Binding a SpoIIE family protein phosphatase with a nanobody

The nanobody covers a patch of strands and adjoining loops on a SpoIIE family protein phosphatase, where histidines and charged side chains lie among leucines and valines.

Target sequence: MRVDLASRAPHARKHGTTFAESWQSADGATIVAVGSVPAGIDPVVVSDLLRTGARALVTSSKALGIALGAMDRVVRNHAREHRDDDLAAAVVLFAFAPDGQDLDVAGAGQLHAALIDGSGKQHPLHGRGGALGTGIEPKDLVEHVHLRRDDLVVAATVALDHGWWDSGLRTAEALLHRADAHDASAAVVARE

Starting nanobody: QVQLVESGGGLVQAGGSLRLSCAASGRAVSEFDVGWFRQAQGKEREFVATIRKDRGITYYTNSVKGRFTISRDDATNTVYLQMNSLKPEDTAIYYCAAEEVEESSGPVEEDDADYWGQGTQVTVSS

The two are predicted to dock like this:
């Protein structure tokens, strides 16, 4: 898998934070995490807890649902300890099998994730579930996708503009640039 | 104007396999998001799996992932549920359901399903 990540820093001092990361799990899967933490008490600390927790918990492609449940508890505990009653974070997790032909998806909260096929048609991924920190049920639903050669898998903290795909520069940085985004992160993943 | 007929249920020993079929008539199964649900005696009906009409994107409840596979064959207008490594707790009536959507975005929700089959019994003995 070719993984392309981009992030844009907050424009103003009173912003949340976003992240996009990639690593390999112990079973050899490529993991991609894109997340958003709203403005509030210590959004950078919450983001760091989520990123660290995801790396510790997503030890296999089969751990996505369990990891979301644990991440929800991390957000709820931080909110309680800091009396941040409105804290609600979003994340999407991709797990690409070692051969690059299969993808599992799990997520919580409002993020934009899609499979974009070779014709440029967007197929939404992760269309349901509550935000992290709201007491979501452990996710029993993990999406599974068999990838074709020309598929792109995209996650972003901003809406997916299909003009981005038409432009031919199909990178995470181009996605954020075309959206004129601030405090935003994206991942674009191609099957090799 | 779609009719769904499930078949393939039966009695099987733990560790065994069954394949359920959901044959559609009236319209092409590829026009719908199609799901399997199950209801054990005395329990609420629960989600098992969905295959989306677009790209065959699939969803599974956590308890069946890795053991069950949903698939679609457009030539026979049928959706299948391959059930491997069956456990006694898989014992239930299995229902096929179809949801007519303009654009697919998630699993079939029980309350949003437009068409249901009659169900087929699966019994897994210890």
């Amino acid at each position: 898998m070719r993984v392309d990540l981009a992030s844009r820093a907050p424009h103003a001092r009173k912003h949340g934070t976003t992240f996009a990361e990639s690593w390999q799990s112990a079973d050899g899967a490529t993991i991609v995490a894109v997340g958003s933490v709203p403005a509030g008490i210590d959004p950078v600390v919450v983001s760091d807890l989520l990123r660290t927790g995801a790396r510790a918990l997503v030890t296999s492609s089969k751990a996505l649902g369990i990891a979301l449940g644990a991440m929800d508890r991390v957000v709820r505990n931080h909110a309680r300890e800091h009396r941040d009653d409105d804290l609600a974070a979003a994340v999407v997790l991709f797990a690409f099998a070692p051969d690059g032909q299969d993808l599992d998806v799990a997520g919580a909260g409002q993020l934009h994730a899609a499979l974009i096929d070779g014709s440029g048609k967007q197929h939404p991924l992760h269309g349901r579930g509550g935000a992290l920190g709201t007491g979501i049920e452990p996710k029993d639903l993990v999406e599974h996708v068999h990838l074709r050669r020309d598929d792109l898998v995209v996650a972003a903290t901003v809406a997916l503009d299909h003009g981005w795909w038409d432009s031919g520069l199909r990178t995470a940085e181009a996605l954020l640039h075309r959206a004129d985004a601030h405090d935003a992160s994206a991942a674009v993943v191609a099957r090799e | 104007q779609v009719q769904l007929v499930e078949s393939g249920g039966g009695l099987v020993q733990a560790g065994g396999s069954l394949r359920l079929s959901c044959a559609a008539s009236g319209r092409a199964v590829s026009e719908f998001d199609v799901g399997w649900f199950r209801q054990a005696q005395g329990k609420e009906r629960e989600f098992v799996a969905t295959i989306r009409k677009d790209r065959g994107i699939t969803y599974y409840t956590n308890s069946v992932k890795g053991r069950f596979t949903i698939s679609r064959d457009d030539a026979t207008n049928t959706v299948y549920l391959q059930m491997n490594s069956l456990k006694p707790e898989d014992t239930a009536i299995y229902y096929c359901a179809a949801e007519e959507v303009e654009e697919s975005s998630g699993p079939v929700e029980e309350d949003d399903a437009d068409y249901w089959g009659q169900g087929t019994q699966v019994t897994v003995s210890s």

All structures and binding changes here are computed from predicted interfaces, not measured. Each step makes swaps in the parent, the best nanobody so far. Numbering is sequential along each chain, and residues are the nanobody's unless marked as the target's.

1. Q: True or false: swapping Ala28 to Pro and Asp54 to Gln would cost some binding. A: True, predicted binding is lost, and the parent stays. In CDR2, Asp54 hydrogen-bonds to and rests against target His123, which Gln54 only grazes. That may explain the loss, but Pro28 could contribute, although this CDR1 position makes no lasting contact.

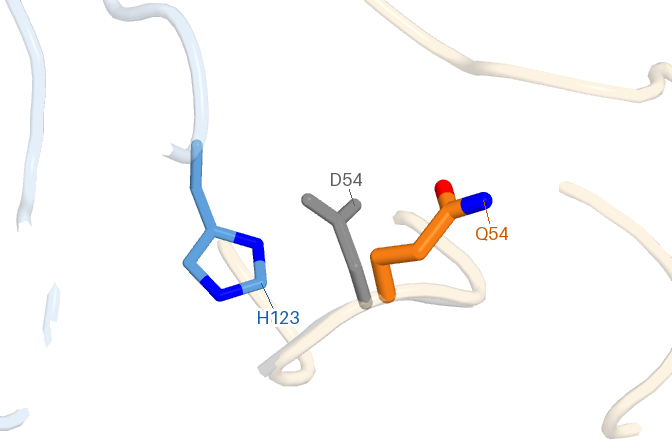
Asp54 to Gln beside target His123, with the old side chain gray, the new one orange and the target's residues blue. The close-ups each come from a single predicted structure, whose polar contacts are dashed; the text follows the consensus of the predictions, so the two can differ.

2. Q: Rank Gly56 to Ile against the parent: which binds more strongly? A: The parent, by a wide predicted margin. Gly56 in CDR2 has no stable contact, and the variant cannot be placed reliably. A branched side chain may be hard to accommodate in this version of the nanobody.

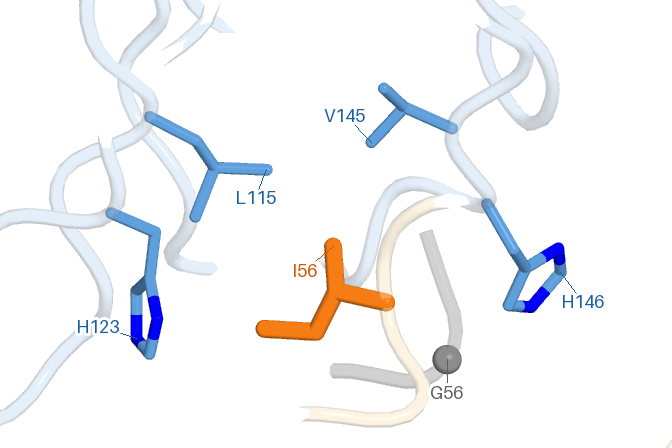
Gly56 to Ile near target Leu115, His123, Val145 and His146.

3. Q: Is Val29 to Ile, with Asp54 to Gln and Tyr59 to Arg, an upgrade? A: Yes, a predicted upgrade, and the new parent. Tyr59 in CDR2 hydrogen-bonds to target Glu143, whereas Arg59 bonds to the backbone of target Asp140; its positive charge may suit this acidic stretch. Gln54 leans on target His123 without the old hydrogen bond, and position 29 in CDR1 stays off the interface. Glu103 gains a salt bridge to target Lys121, while Lys65 loses its bridge to target Asp104 and Pro107 loses its packing. No single swap can take the credit.

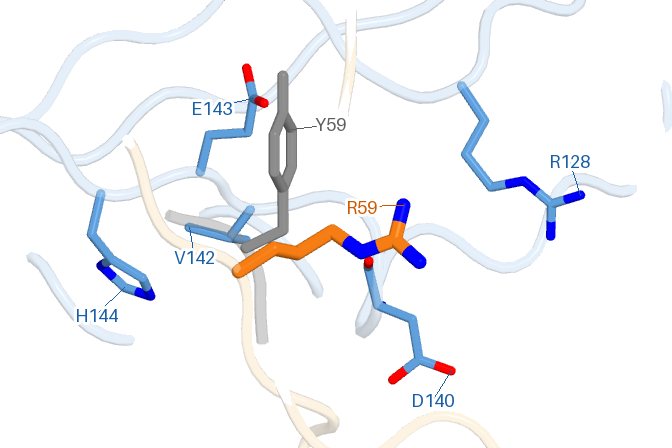
Tyr59 to Arg near target Asp140, Val142 and Glu143.

4. Q: Do Ala28 to Pro and Ser105 to Arg bring about stronger binding? A: Yes, stronger binding is predicted, and both carry forward. Pro28 has no steady contact. In CDR3, Ser105 skims target Pro124, and Arg105 also brushes target Gly127 and Arg128. The benefit may be indirect, since Glu99 now forms a salt bridge with target Arg128 and Pro107 settles against target Glu143.

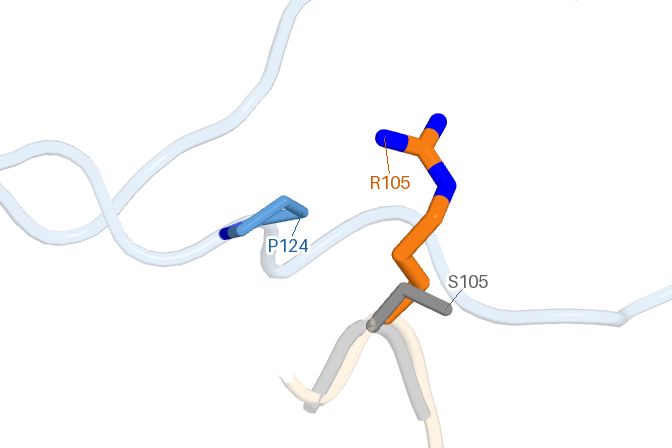
Ser105 to Arg beside target Pro124.

5. Q: True or false: Thr58 to Met with Arg59 to His would cost some binding. A: True, and the computed loss is large. Met58 keeps the backbone hydrogen bond to target His144 and adds packing there. His59 replaces light contacts with closer ones along target Asp140 to Val142. However, Phe47, Glu103 and Pro107 all lose contacts, which may outweigh the local gains.

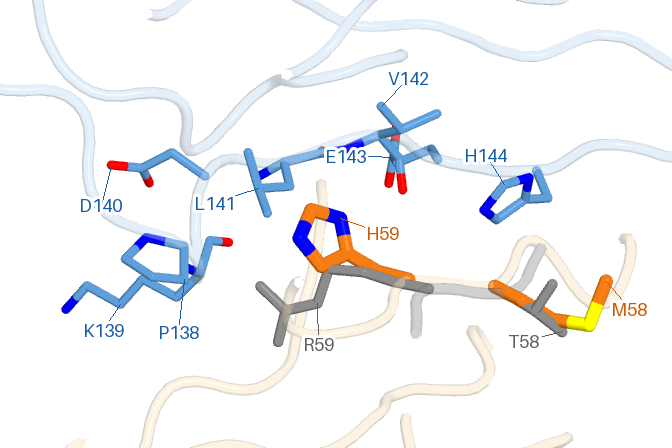
Thr58 to Met and Arg59 to His along target Pro138 to His144.

6. Q: Which binds more strongly, the parent or a variant with Gln54 to Asp, Arg59 to Tyr and Arg105 to Thr? A: The parent is predicted to be far stronger. Asp54 and Tyr59 recover their hydrogen bonds to target His123 and Glu143, and Thr105 adds a backbone bond to target Gly127. Yet Phe47, Glu103 and Pro107 lose the same contacts as in step 5. Both steps remove Arg59, suggesting that it supports the wider interface, though neither isolates it.

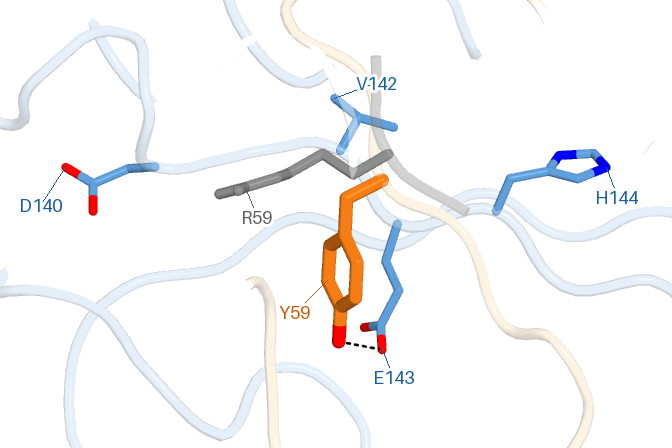
Arg59 to Tyr near target Asp140, Val142, Glu143 and His144.

7. Q: Is Gly56 to Ile an upgrade on the current parent? A: Yes, a modelled upgrade, and it is kept. Ile56 forms a backbone-to-backbone hydrogen bond with target His146 and lies against that residue, while Gln54 lets go of target His123. Together with the backbone bond at Thr58, this resembles an extended strand pairing. The same swap fares badly in step 2, so its effect appears to depend on the swaps adopted since.

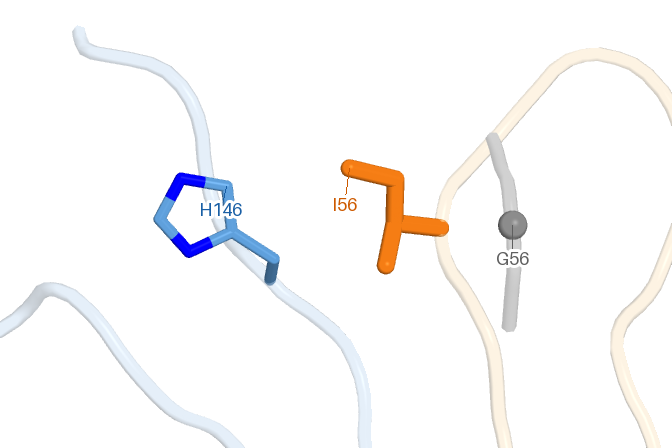
Gly56 to Ile beside target His146.

8. Q: Does Thr58 to Ser strengthen binding? A: No, predicted binding weakens. Both residues make the backbone bond to target His144, so the contacts do not explain it. Threonine's beta-branching favors an extended backbone and may steady the pairing.

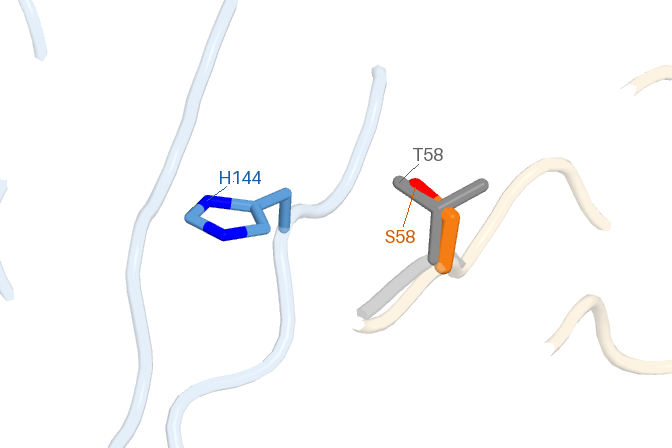
Thr58 to Ser beside target His144.

9. Q: True or false: Thr58 to Lys would cost some binding. A: True, much predicted binding is lost. The backbone bond to target His144 survives, and Lys65 even regains its salt bridge to target Asp104, leaving no obvious cause. Lysine, serine and methionine all lack beta-branching, which may be the common thread.

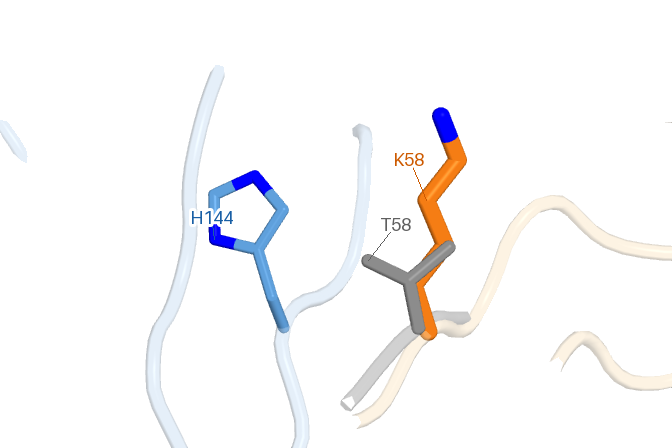
Thr58 to Lys beside target His144.

10. Q: How does a variant with Ile57 to Tyr, Arg59 to Pro and Pro107 to Leu rank against the parent? A: Far below it in computed binding, with no dependable bound structure. In the parent, Ile57 sits against target Glu143 and Val145, Arg59 makes only light contact, and Pro107 meets target Glu143 while its backbone bonds to target Arg128. Tyrosine's bulk or proline's constrained backbone could disrupt CDR2, but the three effects cannot be separated.

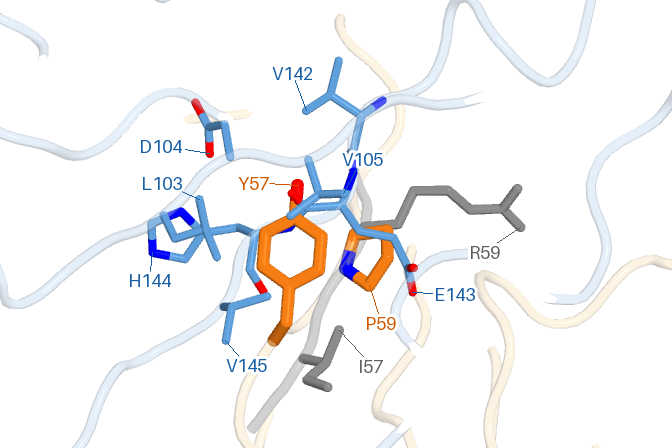
Ile57 to Tyr and Arg59 to Pro, laid onto the parent's pose, near target Val142 to Val145.

11. Q: Is Ile56 to Thr with Gly106 to Phe an upgrade? A: No, a predicted downgrade. Thr56 retains the backbone bond and packing at target His146. In CDR3, Phe106 rests on target Gly127, whereas glycine skims target Arg128 and Glu143. Less hydrophobic surface at 56 or less flexibility at 106 could be responsible.

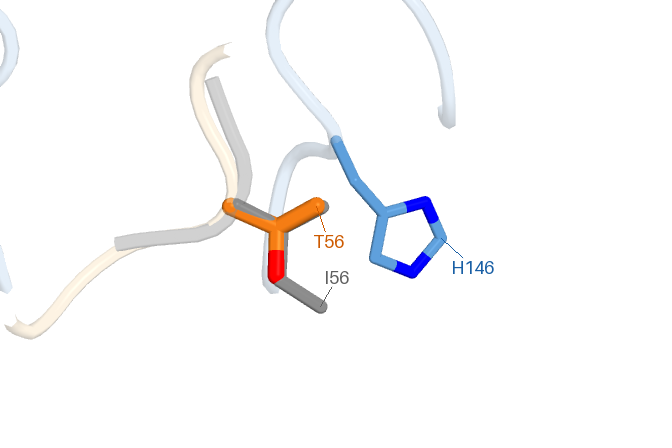
Ile56 to Thr beside target His146.

12. Q: Does Arg52 to Tyr bring about stronger binding? A: No, modelled binding weakens sharply, and the variant's placement is uncertain. Arg52 in CDR2 hydrogen-bonds to the backbone of target Pro124 and forms a salt bridge with target Glu143. Neutral tyrosine cannot make that bridge, so the swap probably removes an anchor.

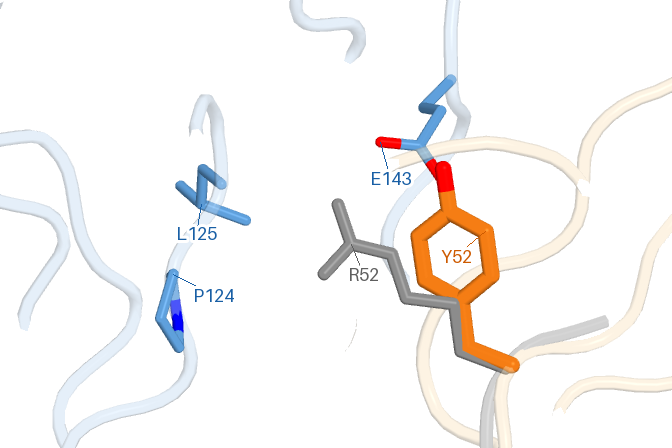
Arg52 to Tyr, laid onto the parent's pose, near target Pro124, Leu125 and Glu143.

13. Q: True or false: Ile57 to Leu would cost some binding. A: True, the predicted cost is large, and no convincing bound arrangement emerges. Leucine matches isoleucine in size but branches farther from the backbone. The fit against target Glu143 and Val145 therefore seems to depend on shape or strand preference as well as hydrophobicity.

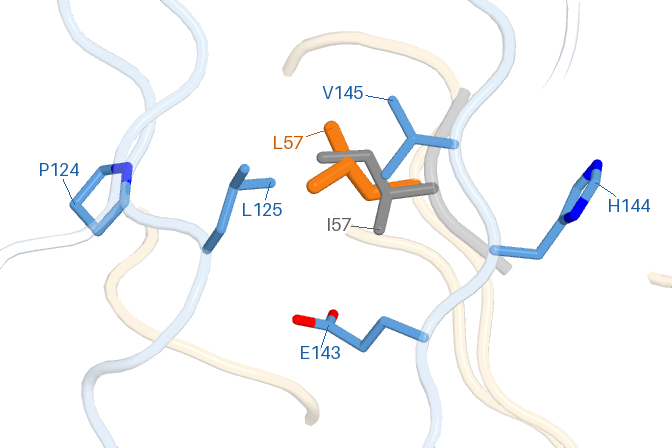
Ile57 to Leu near target Glu143, His144 and Val145.

14. Q: Rank the trio Arg105 to Tyr, Pro107 to Arg and Glu109 to Arg against the parent: which binds more strongly? A: The parent is expected to, by far. Tyr105 lies against target Gly127 and Arg59 against target Asp140, but Pro107's contacts give way to a faint touch on target Asp140. Arg109 loses glutamate's light contact with target Arg128, perhaps through charge repulsion.

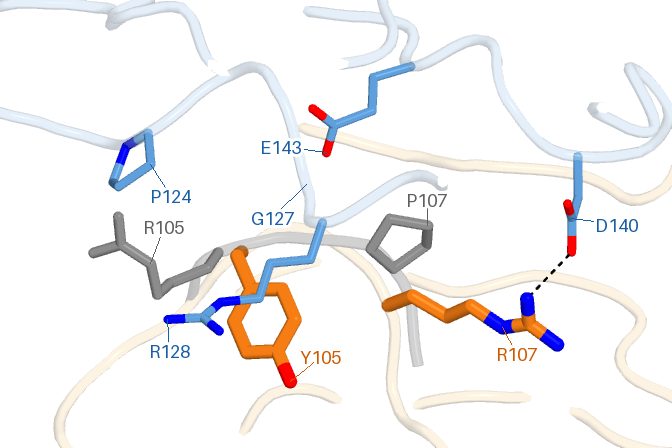
Arg105 to Tyr and Pro107 to Arg near target Gly127, Arg128, Asp140 and Glu143.

15. Q: Is Arg55 to Lys with Ser104 to Gly an upgrade? A: No, a steep predicted downgrade. Arg55 in CDR2 nestles against target Leu115, His123 and, despite the like charge, Arg148. It also bonds to the backbone of target His146 and forms a salt bridge with target Asp151. Lys55 holds none of these contacts, and extra packing by Gln54 and Ile56 does not compensate. Position 104 grazes target Pro124 either way, so losing arginine's flat guanidinium group is the likelier cause.

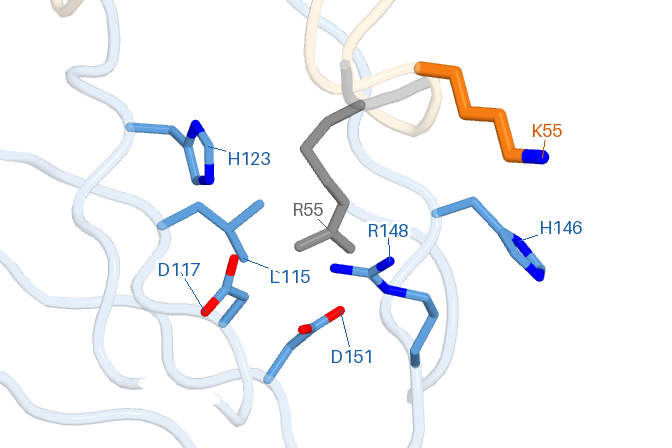
Arg55 to Lys near target Leu115, His123, His146, Arg148 and Asp151.

16. Q: Do Arg52 to Leu, Arg55 to Lys and Ile57 to Leu together strengthen binding? A: No, computed binding falls greatly, and the variant has no reliable placement. The swaps replace side chains that engage target Glu143, Val145 and Asp151, so the loss is consistent with steps 12, 13 and 15.

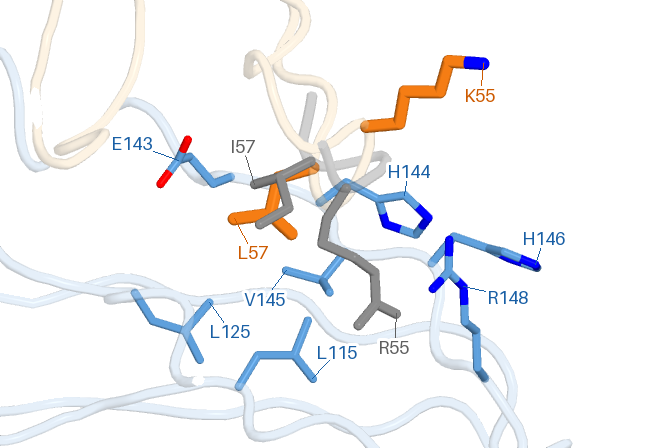
Arg55 to Lys and Ile57 to Leu, laid onto the parent's pose, near target Leu115, Glu143, Val145 and Arg148.

The best design comes from step 7 and carries Pro28, Ile29, Gln54, Ile56, Arg59 and Arg105. It is predicted to bind far better than the start, with a confidently modelled interface.

Final nanobody: QVQLVESGGGLVQAGGSLRLSCAASGRPISEFDVGWFRQAQGKEREFVATIRKQRIITRYTNSVKGRFTISRDDATNTVYLQMNSLKPEDTAIYYCAAEEVEESRGPVEEDDADYWGQGTQVTVSS

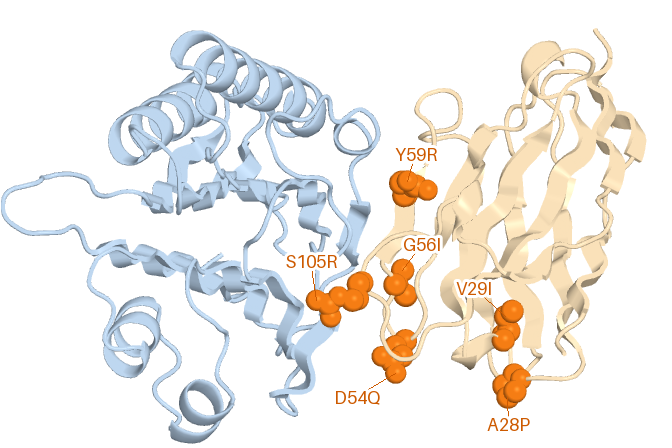
The final complex, with the target pale blue, the nanobody pale orange and side chains that differ from the start as orange spheres.

For this target, the predictions favor a CDR2 that pairs its backbone with target His144 and His146 and carries beta-branched side chains: Ile56, Ile57 and Thr58. Ile56 helps only with the earlier swaps in place. Arginines at 52 and 55 appear to anchor this stretch at target Glu143 and Asp151, and arginine is also favored at 59, on less direct evidence. In CDR3, acidic Glu99 and Asp112 and the backbone of Pro107 engage target Arg128. The predictions argue against replacing these arginines, changing the branching at 57 or 58 even conservatively, or gaining local contacts at the expense of those elsewhere.